# A nanobody against the sheet and helices of RsfS

A tryptophan on a β-strand is the landmark of this site on RsfS, the bacterial ribosomal silencing factor. Its surroundings include charged strand residues, helical segments rich in aromatic side chains, and a partly hydrophobic loop.

The target sequence: MIDFRKLAKESAEIIKEKKGKNILILDVRKISDFTDYLVIASGTSDTHIKTLLNEIDQRLPVNSYKKEIKSKSNWVVLDYGGFVVHIFHEVARKYFNLESNWAKAKEVKIKKRATKRK

The starting nanobody: DVQLVESGGGLVQPGGSLRLSCAASGFTVSTHAMGWFRQAPGKEREFIGAITAGYGLPFYAVSEWGRFTISRDNSKNTLYLQMNSLRPEDTAVYYCAASESYYFYGPEDADYWGQGTLVTVSS

Computed backbone of the complex, before any changes:
């Protein structure tokens, strides 16, 4: 049985490892019949957002159904069915008012700190 | 073949609301990005907003924040544009568009266009 919540969290961890910014996982199961989770992140350049997407594509143990990478794109997508990964150039993310779409979705915490340190 | 048919245009007073519909045939709306553009007399075709393929993540040109809402009904294979707080400056022909890409926002990136529906905002 595929655990899309776990895979969405794994993709977010890869994004964080590769210096992606403003990473969100949204649980959209109560507002969508199409997918269960959205992973949303920002990168600082066209090269950076493509790198983030390629790392996820290579490292997750499942294949995406659809992948959008354009040479001039400020926005890249991996669609796994049970979750979808969106990575934006940080300027484009602000331009499209994407935060207004999250008001009804629950945020899934990406991960907790493993240990406390002093 | 692919066809997009807009409807719901008409005359409305300033401050009023309209809902536009775009009935799609020849493809399932969730497999394409779909969006709304408008063209006022003497102006270039202007992006309003769109919804991505798949889940259907809506996004909008910054000028339209808070007034317009895009939604999609997969069971009716139809895209909607809810327009509120209409102003005379919103008078235009409104076009539905679709792209085989997961998203789009430039008119050059649209693969299919509807015929348009006229919205007139006047007293």
């Amino acid at each position: 049985m595929i655990d899309f919540r776990k895979l969405a969290k794994e993709s977010a961890e890869i994004i964080k490892e590769k210096k992606g910014k403003n990473i969100l996982i949204l649980d959209v199961r109560k507002i969508s019949d199409f997918t269960d989770y959205l992973v949303i992140a920002s990168g600082t350049s066209d090269t950076h957002i493509k790198t983030l997407l390629n790392e996820i594509d290579q490292r997750l143990p499942v294949n995406s159904y659809k992948k959008e990478i354009k040479s001039k794109s400020n926005w890249v997508v991996l669609d796994y069915g049970g979750f979808v990964v969106h990575i934006f150039h940080e300027v484009a993310r602000k331009y499209f008012n994407l935060e207004s779409n999250w008001a009804k979705a629950k945020e899934v915490k990406i991960k907790k700190r493993a240990t406390k340190r002093k | 073949d692919v066809q997009l048919v807009e409807s719901g245009g008409g005359l409305v007073q300033p401050g009023g609301s309209l809902r536009l519909s775009c009935a799609a045939s020849g493809f399932t709306v969730s497999t394409h990005a779909m969006g709304w553009f408008r063209q006022a007399p003497g102006k270039e075709r202007e992006f309003i907003g769109a919804i991505t393929a798949g889940y259907g993540l809506p996004f909008y040109a910054v000028s339209e924040w808070g007034r317009f809402t895009i939604s999609r009904d997969n069971s009716k294979n139809t895209l909607y544009l809810q327009m509120n707080s209409l102003r005379p400056e919103d008078t235009a022909v409104y076009y539905c568009a679709a792209s085989e890409s997961y998203y789009f926002y430039g008119p050059e990136d649209a693969d299919y266009w509807g015929q348009g529906t006229l919205v007139t905002v006047s007293s």

Numbering is sequential along each chain and follows no antibody scheme. All structures and outcomes here are predictions, with no experimental measurements behind them.

That tryptophan is target Trp75, and the starting binder meets it with Thr52 and Phe59 from CDR2 and Tyr103 from CDR3. Each design is made from the best one so far, the template, and compared with it. Edited residues always belong to the binder.

## CDR2 and CDR3 on either side of target Trp75

The first edit is Pro58→Ser in CDR2. The proline rests against target Asn101 and also hydrogen-bonds to it through the backbone. Predicted affinity increases, and this design becomes the template. Serine keeps the backbone bond, while binder Tyr55 gains a contact with target Ile31. Releasing the proline's constraint may let the loop settle more comfortably.

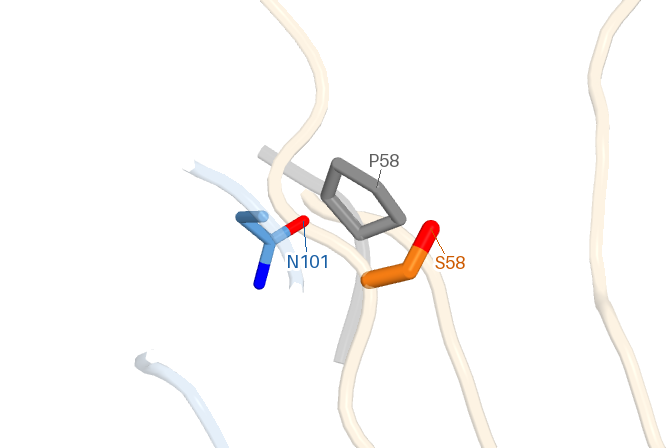
Pro58→Ser beside target Asn101, with the old side chain in gray, the new one in orange and target residues in blue. The close-ups each come from a single predicted structure, whose polar contacts are dashed; the discussion ignores those that don't recur across predictions.

Next comes Leu57→Asn + Ser58→Asn + Phe59→Tyr + Tyr102→Trp. On the target, the leucine touches His86, Asn101 and Trp102, the serine bonds to Asn101, and the phenylalanine meets Trp75 and Phe96. The CDR3 tyrosine lies across target Lys66, Glu68, Val77, Asp79 and His86. Predicted affinity is far lower, and no reliable binding mode emerges. Added polarity in a hydrophobic patch or extra bulk on the sheet could be responsible.

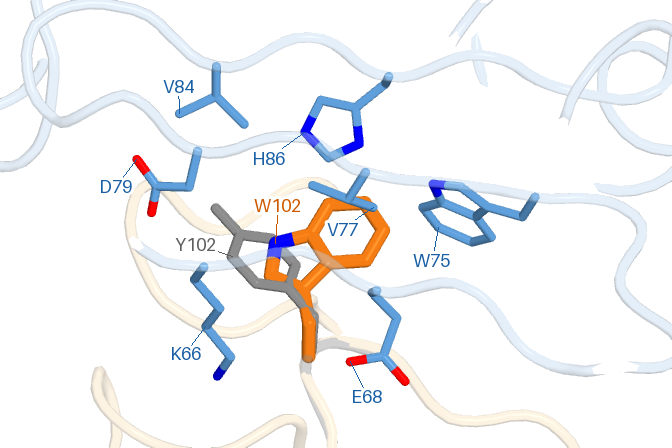
Tyr102→Trp laid onto the template's pose, near target Lys66, Glu68, Val77, Asp79 and His86.

Tyr55→Met replaces the CDR2 ring that sits against target Val28, Ile31, Ser32 and Leu38. The design underperforms in silico. Methionine reaches target Thr35 but gives up Ile31, and elsewhere binder Ser101 gains a hydrogen bond to target Glu68. A flexible chain probably fills this patch less well than a broad ring.

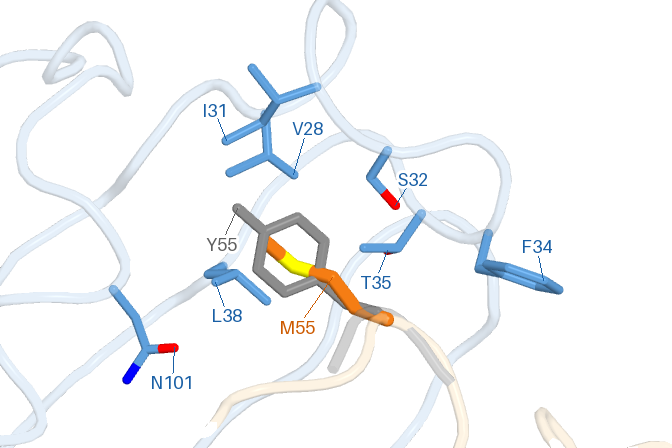
Tyr55→Met among target Val28, Ile31, Ser32, Thr35 and Leu38.

Glu100→Lys reverses the charge of a CDR3 residue that only grazes target Lys66. Predicted affinity is essentially unchanged, and the template stays. The lysine makes equally little contact, which suggests that neither charge comes close enough to matter much.

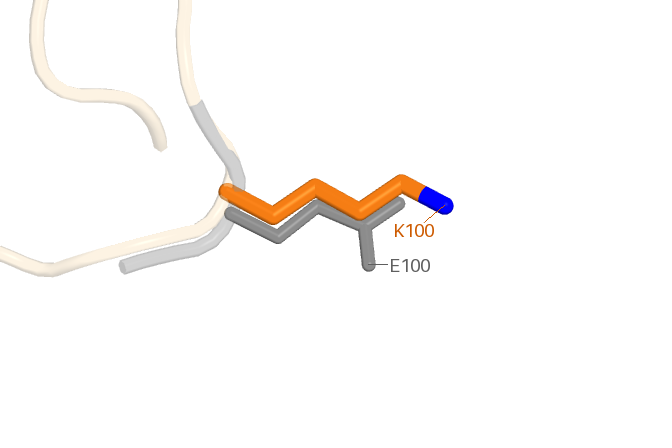
Glu100→Lys, with no target residue near enough to be drawn.

Thr52→Leu + Tyr105→Trp enlarges two residues, the first lying against target Trp75 and the second, in CDR3, against target Phe96. The pair is expected to reduce affinity sharply. The binder can no longer be placed with confidence, so crowding at either position is only a plausible guess.

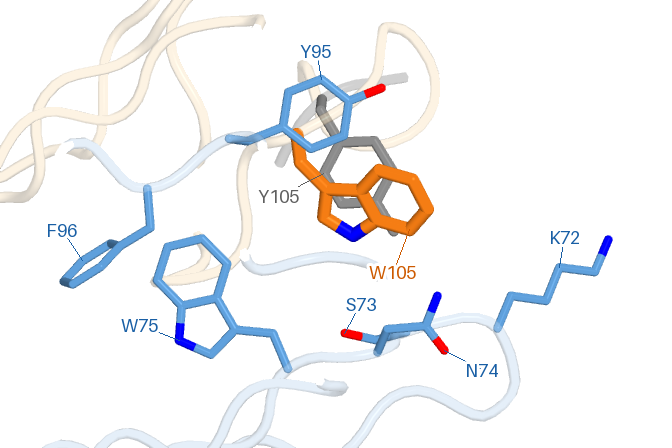
Tyr105→Trp near target Asn74, Trp75, Tyr95 and Phe96.

Ser58→Thr + Tyr102→Phe alters the serine bonded to target Asn101 and the tyrosine that spans the sheet. This design is inferior by the score. Threonine adds a hydrogen bond to target Asn101, while phenylalanine keeps target Glu68 and Val77 but loses Lys66, Asp79 and His86. The missing hydroxyl, well suited to such polar neighbours, is the likelier cause, though neither edit is tested alone.

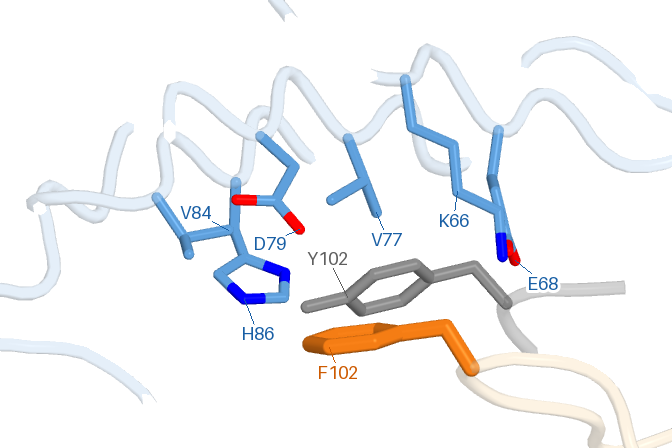
Tyr102→Phe with target Lys66, Glu68, Val77, Asp79 and His86.

## CDR3 along target Glu68 and Lys70

In Val29→Ile + Gly54→Leu + Tyr102→Leu + Tyr103→Phe, the CDR1 valine has no lasting target contact and the glycine just brushes target Phe34. Binder Tyr102 covers the sheet, while Tyr103 touches target Glu68, Lys70, Trp75 and Val77 and hydrogen-bonds to the Trp75 backbone. Predicted affinity decreases steeply, and the arrangement of the complex becomes uncertain. Losing one ring and both hydroxyls may undo the CDR3 anchor, although replacing glycine could also strain CDR2.

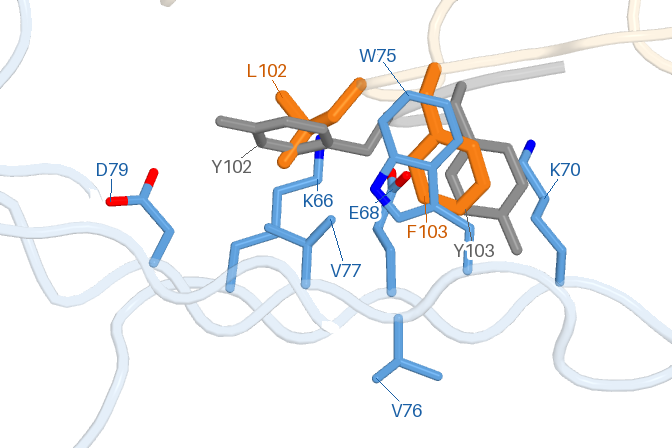
Tyr102→Leu + Tyr103→Phe beside target Glu68, Lys70, Trp75, Val77 and Asp79.

Ser101→Trp + Asp109→Glu changes a CDR3 serine that skims target Glu68 and Lys70 and an aspartate with no steady partner on the target. The design outperforms the template in silico, and both edits are carried forward. The indole lies against target Glu68 and Lys70, and binder Glu109 forms a salt bridge with that lysine, though binder Tyr102 loses touch with target Lys66. Both the broader surface and the longer reach of the acid may help.

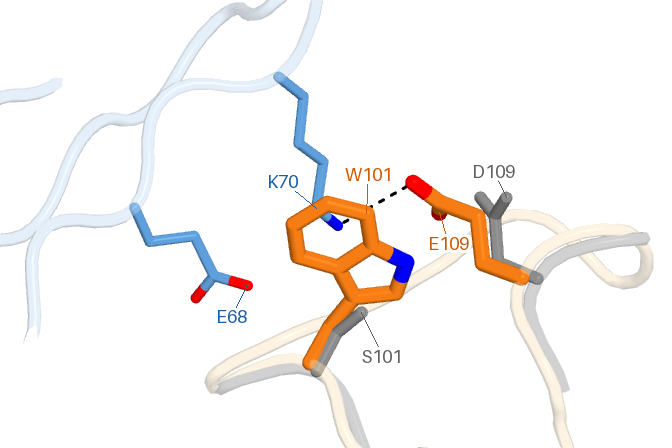
Ser101→Trp + Asp109→Glu with target Glu68 and Lys70.

## The target's loop patch and the sheet beside it

Tyr55→Ile + Leu57→Glu + Glu100→Tyr + Tyr103→Ile involves both CDR2 and CDR3. In order, the old residues meet the target at the Val28 patch, around Trp102, at Lys66 through a backbone bond, and at Lys70, Ser73, Trp75 and Val77. The result is far inferior by the score and has no dependable pose. Placing a carboxylate in the leucine's niche while removing two contacting rings is probably costly.

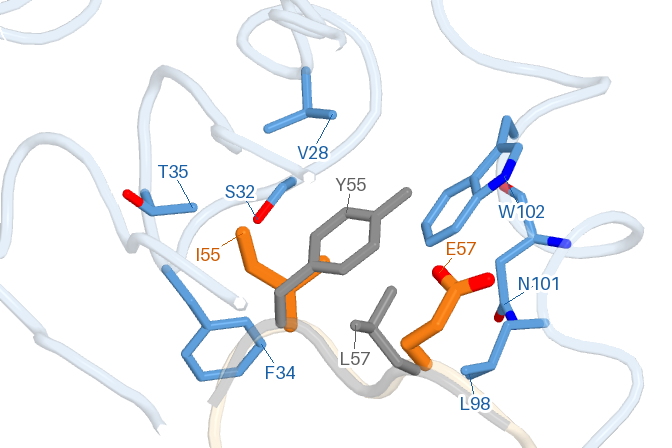
Tyr55→Ile + Leu57→Glu laid onto the template's pose, near target Val28, Ser32, Asn101 and Trp102.

Ser30→Ile + Tyr55→Lys + Trp101→Tyr + Tyr103→Trp changes the residues facing, respectively, target Phe34, the Val28 patch, the Glu68 and Lys70 pair, and Trp75. Predicted affinity is much lower. With no trustworthy model of the complex, the cause stays open, but lysine seems a poor match for target Val28 and Leu38, and tryptophan lacks the hydroxyl of binder Tyr103.

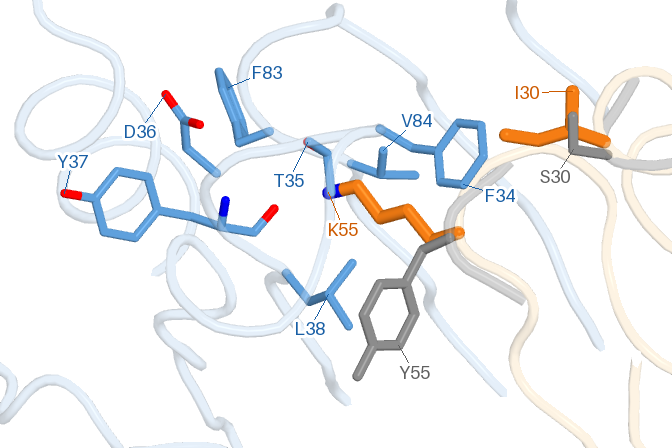
Tyr55→Lys + Ser30→Ile laid onto the template's pose, near target Phe34, Thr35 and Leu38.

Tyr55→Val puts a small branched side chain where the ring meets target Val28, Ile31, Ser32 and Leu38. The edit is expected to reduce affinity. Like methionine, valine misses target Ile31, and a backbone hydrogen bond between binder Tyr60 and target Phe96 also disappears. Hydrophobicity alone seems insufficient here without the tyrosine's size and shape.

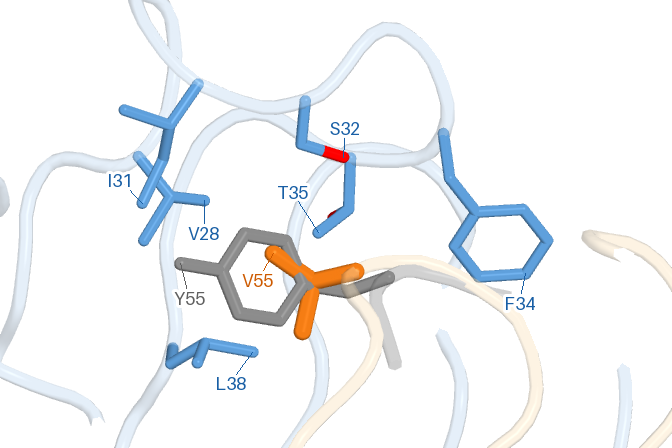
Tyr55→Val among target Val28, Ile31, Ser32 and Leu38.

Leu57→Phe + Tyr102→Phe replaces the leucine against target His86, Asn101 and Trp102, and the tyrosine now against target Val77, Asp79 and His86. Predicted affinity decreases. Binder Phe57 actually reaches further, to target Leu38, Ile40 and Trp75, but binder Phe102 loses target Asp79, and the backbone bond from binder Tyr60 goes again. The wider contact may not repay the lost polar interactions, or the larger ring may displace CDR2.

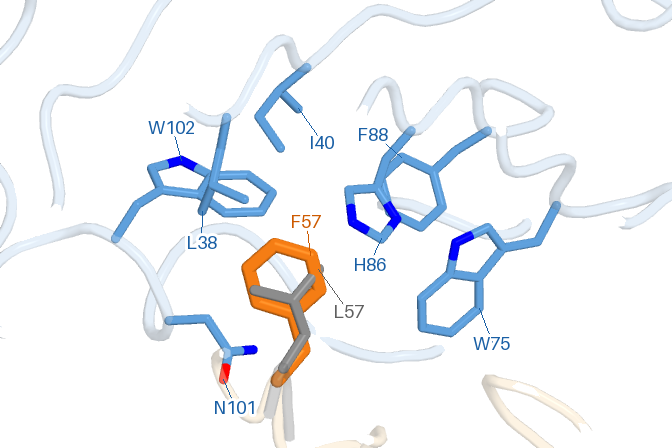
Leu57→Phe with target Leu38, Ile40, Trp75, His86, Asn101 and Trp102.

## The rim near target Phe96

Gly106→Ser adds a side chain at a CDR3 position with no persistent target contact. The design is level with the template by the score and is not kept. Serine finds no partner either, which probably explains the indifference.

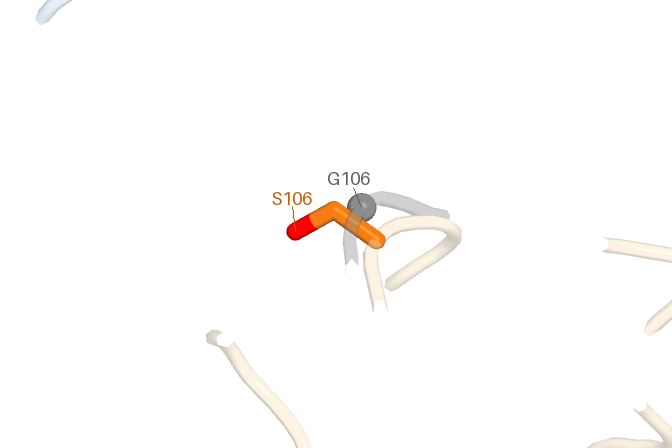
Gly106→Ser, with no target residue close enough to show.

In His32→Asn + Ala53→Pro + Glu100→Lys + Tyr105→Gln, the first two residues make no steady target contact, the glutamate bonds through its backbone to target Lys66, and the tyrosine leans on target Phe96. Predicted affinity is higher, and all four edits enter the template.

Binder Asn32 and Pro53 still lack steady contacts, Lys100 keeps the backbone bond, and Gln105 scarcely reaches target Phe96. Elsewhere, binder Tyr55 and Ser58 gain hydrogen bonds to target Asn101, and binder Tyr102 regains target Lys66. In exchange, binder Tyr60 and Trp65 let go of target Phe96, and binder Phe59 of target Leu98. The binder may have shifted into a better seat, but no single edit can be credited; Glu100→Lys alone is neutral on an earlier template.

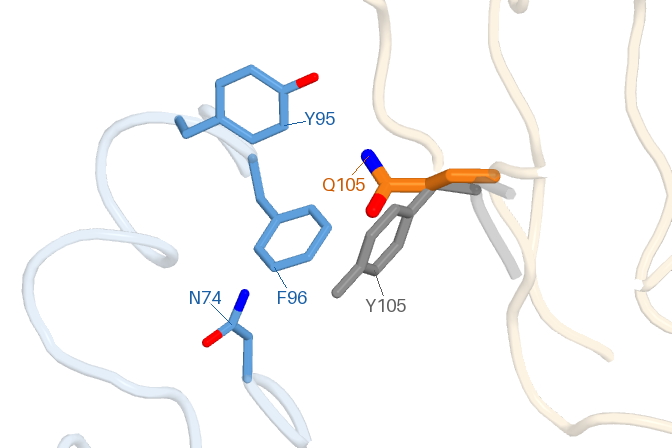
Tyr105→Gln near target Asn74, Tyr95 and Phe96.

## Around target Trp75 and Asn101

Phe59→Met + Tyr103→Arg replaces two rings that touch target Trp75, the first also meeting target Phe96 and the second target Lys70. The design underperforms badly in silico. Methionine keeps both partners and adds target Leu98. Arginine still lies against target Trp75 and bonds to its backbone, but brings a positive charge close to target Lys70. Although CDR3 gains other contacts, CDR2 loses those with target Ser32 and Trp102, along with a hydrogen bond to Asn101. Charge repulsion and the loss of aromatic packing are both plausible causes.

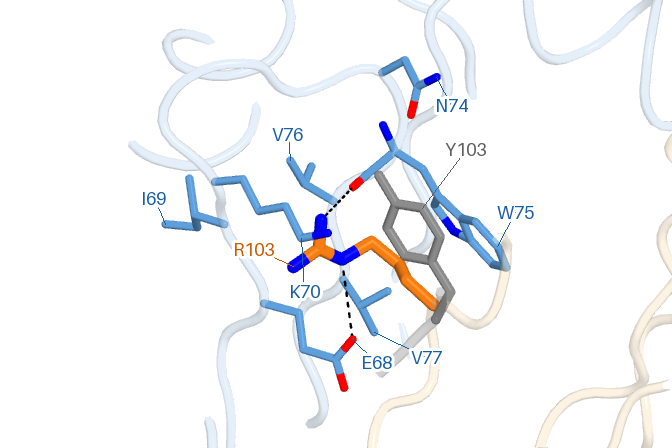
Tyr103→Arg beside target Glu68, Lys70, Trp75 and Val77.

Leu57→Asp + Tyr102→Phe changes the leucine nestled among target Trp75, His86, Asn101 and Trp102, and the tyrosine on target Lys66, Glu68, Val77 and His86. Predicted affinity decreases greatly, and no convincing pose remains. The other designs with binder Phe102 keep a pose, so suspicion falls on burying an aspartate between the target's tryptophans.

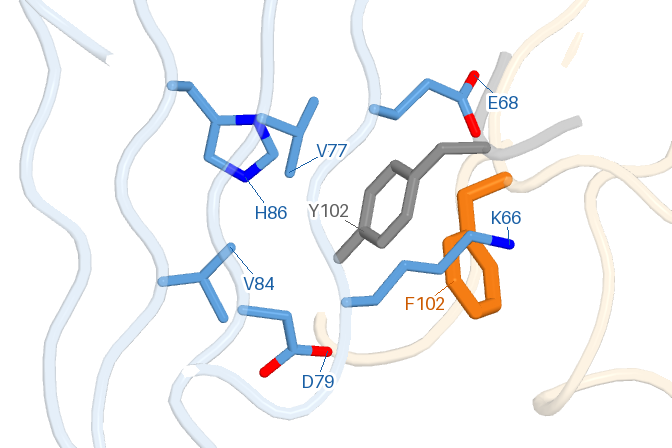
Tyr102→Phe laid onto the template's pose, near target Lys66, Glu68, Val77 and His86.

Tyr55→Phe + Ser58→Pro + Trp101→Ser + Glu109→Asp alters two residues that hydrogen-bond to target Asn101 and two that engage target Lys70. The combination is expected to reduce affinity substantially, and the binder's position cannot be resolved. Three of the edits reverse changes from earlier improved designs and the fourth removes a hydroxyl, so both regions probably loosen together.

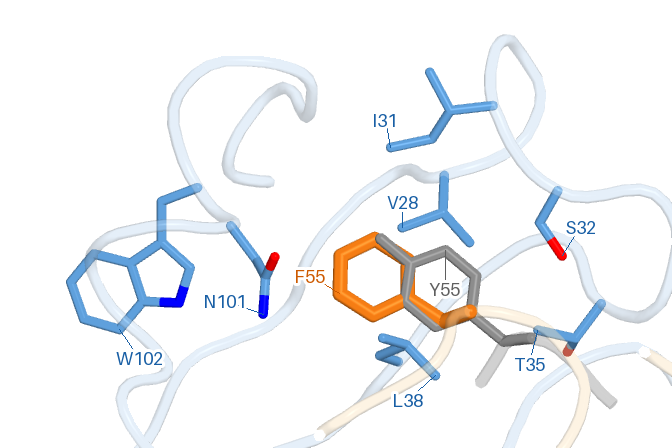
Tyr55→Phe with target Val28, Ile31, Ser32, Leu38 and Asn101.

## The whole interface

The best design carries His32→Asn + Ala53→Pro + Pro58→Ser + Glu100→Lys + Ser101→Trp + Tyr105→Gln + Asp109→Glu. Its predicted affinity is far higher than that of the starting nanobody, and its interface is modelled with moderate confidence.

Its sequence: DVQLVESGGGLVQPGGSLRLSCAASGFTVSTNAMGWFRQAPGKEREFIGAITPGYGLSFYAVSEWGRFTISRDNSKNTLYLQMNSLRPEDTAVYYCAASKWYYFQGPEEADYWGQGTLVTVSS

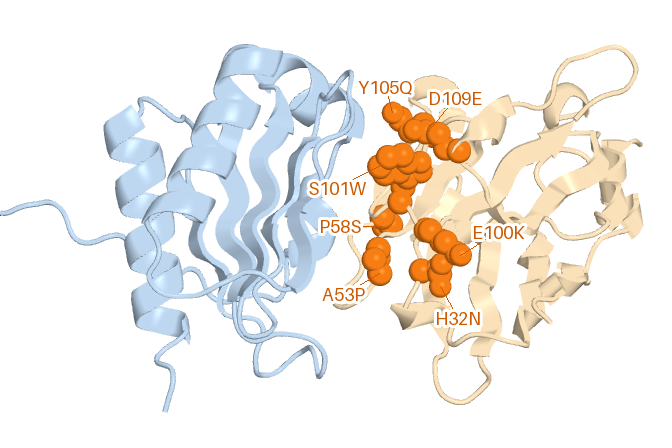
The whole final complex, with the target in pale blue, the binder in pale orange and side chains that differ from the start as orange spheres.

In the binder's CDR2, the predictions favor tyrosine at 55, covering the target's Val28, Ile31 and Leu38 patch, and serine over proline at 58, beside target Asn101. Single edits support both choices. Combined edits suggest keeping a compact Thr52, a hydrophobic Leu57 and an aromatic Phe59 around target Trp75.

In CDR3, again on the evidence of combined edits, they favor tyrosines at 102 and 103 along the target's sheet, with a broad ring at 101 and a glutamate at 109 engaging target Lys70. Binder positions 100 and 106 tolerate the single edits tried, and 105 need not be aromatic.

The predictions argue against trading the ring at binder position 55 for an aliphatic chain. More tentatively, they discourage an acid at 57, the loss of the hydroxyl at 102, a positive charge at 103 next to target Lys70, and replacing several of the central contact residues at once.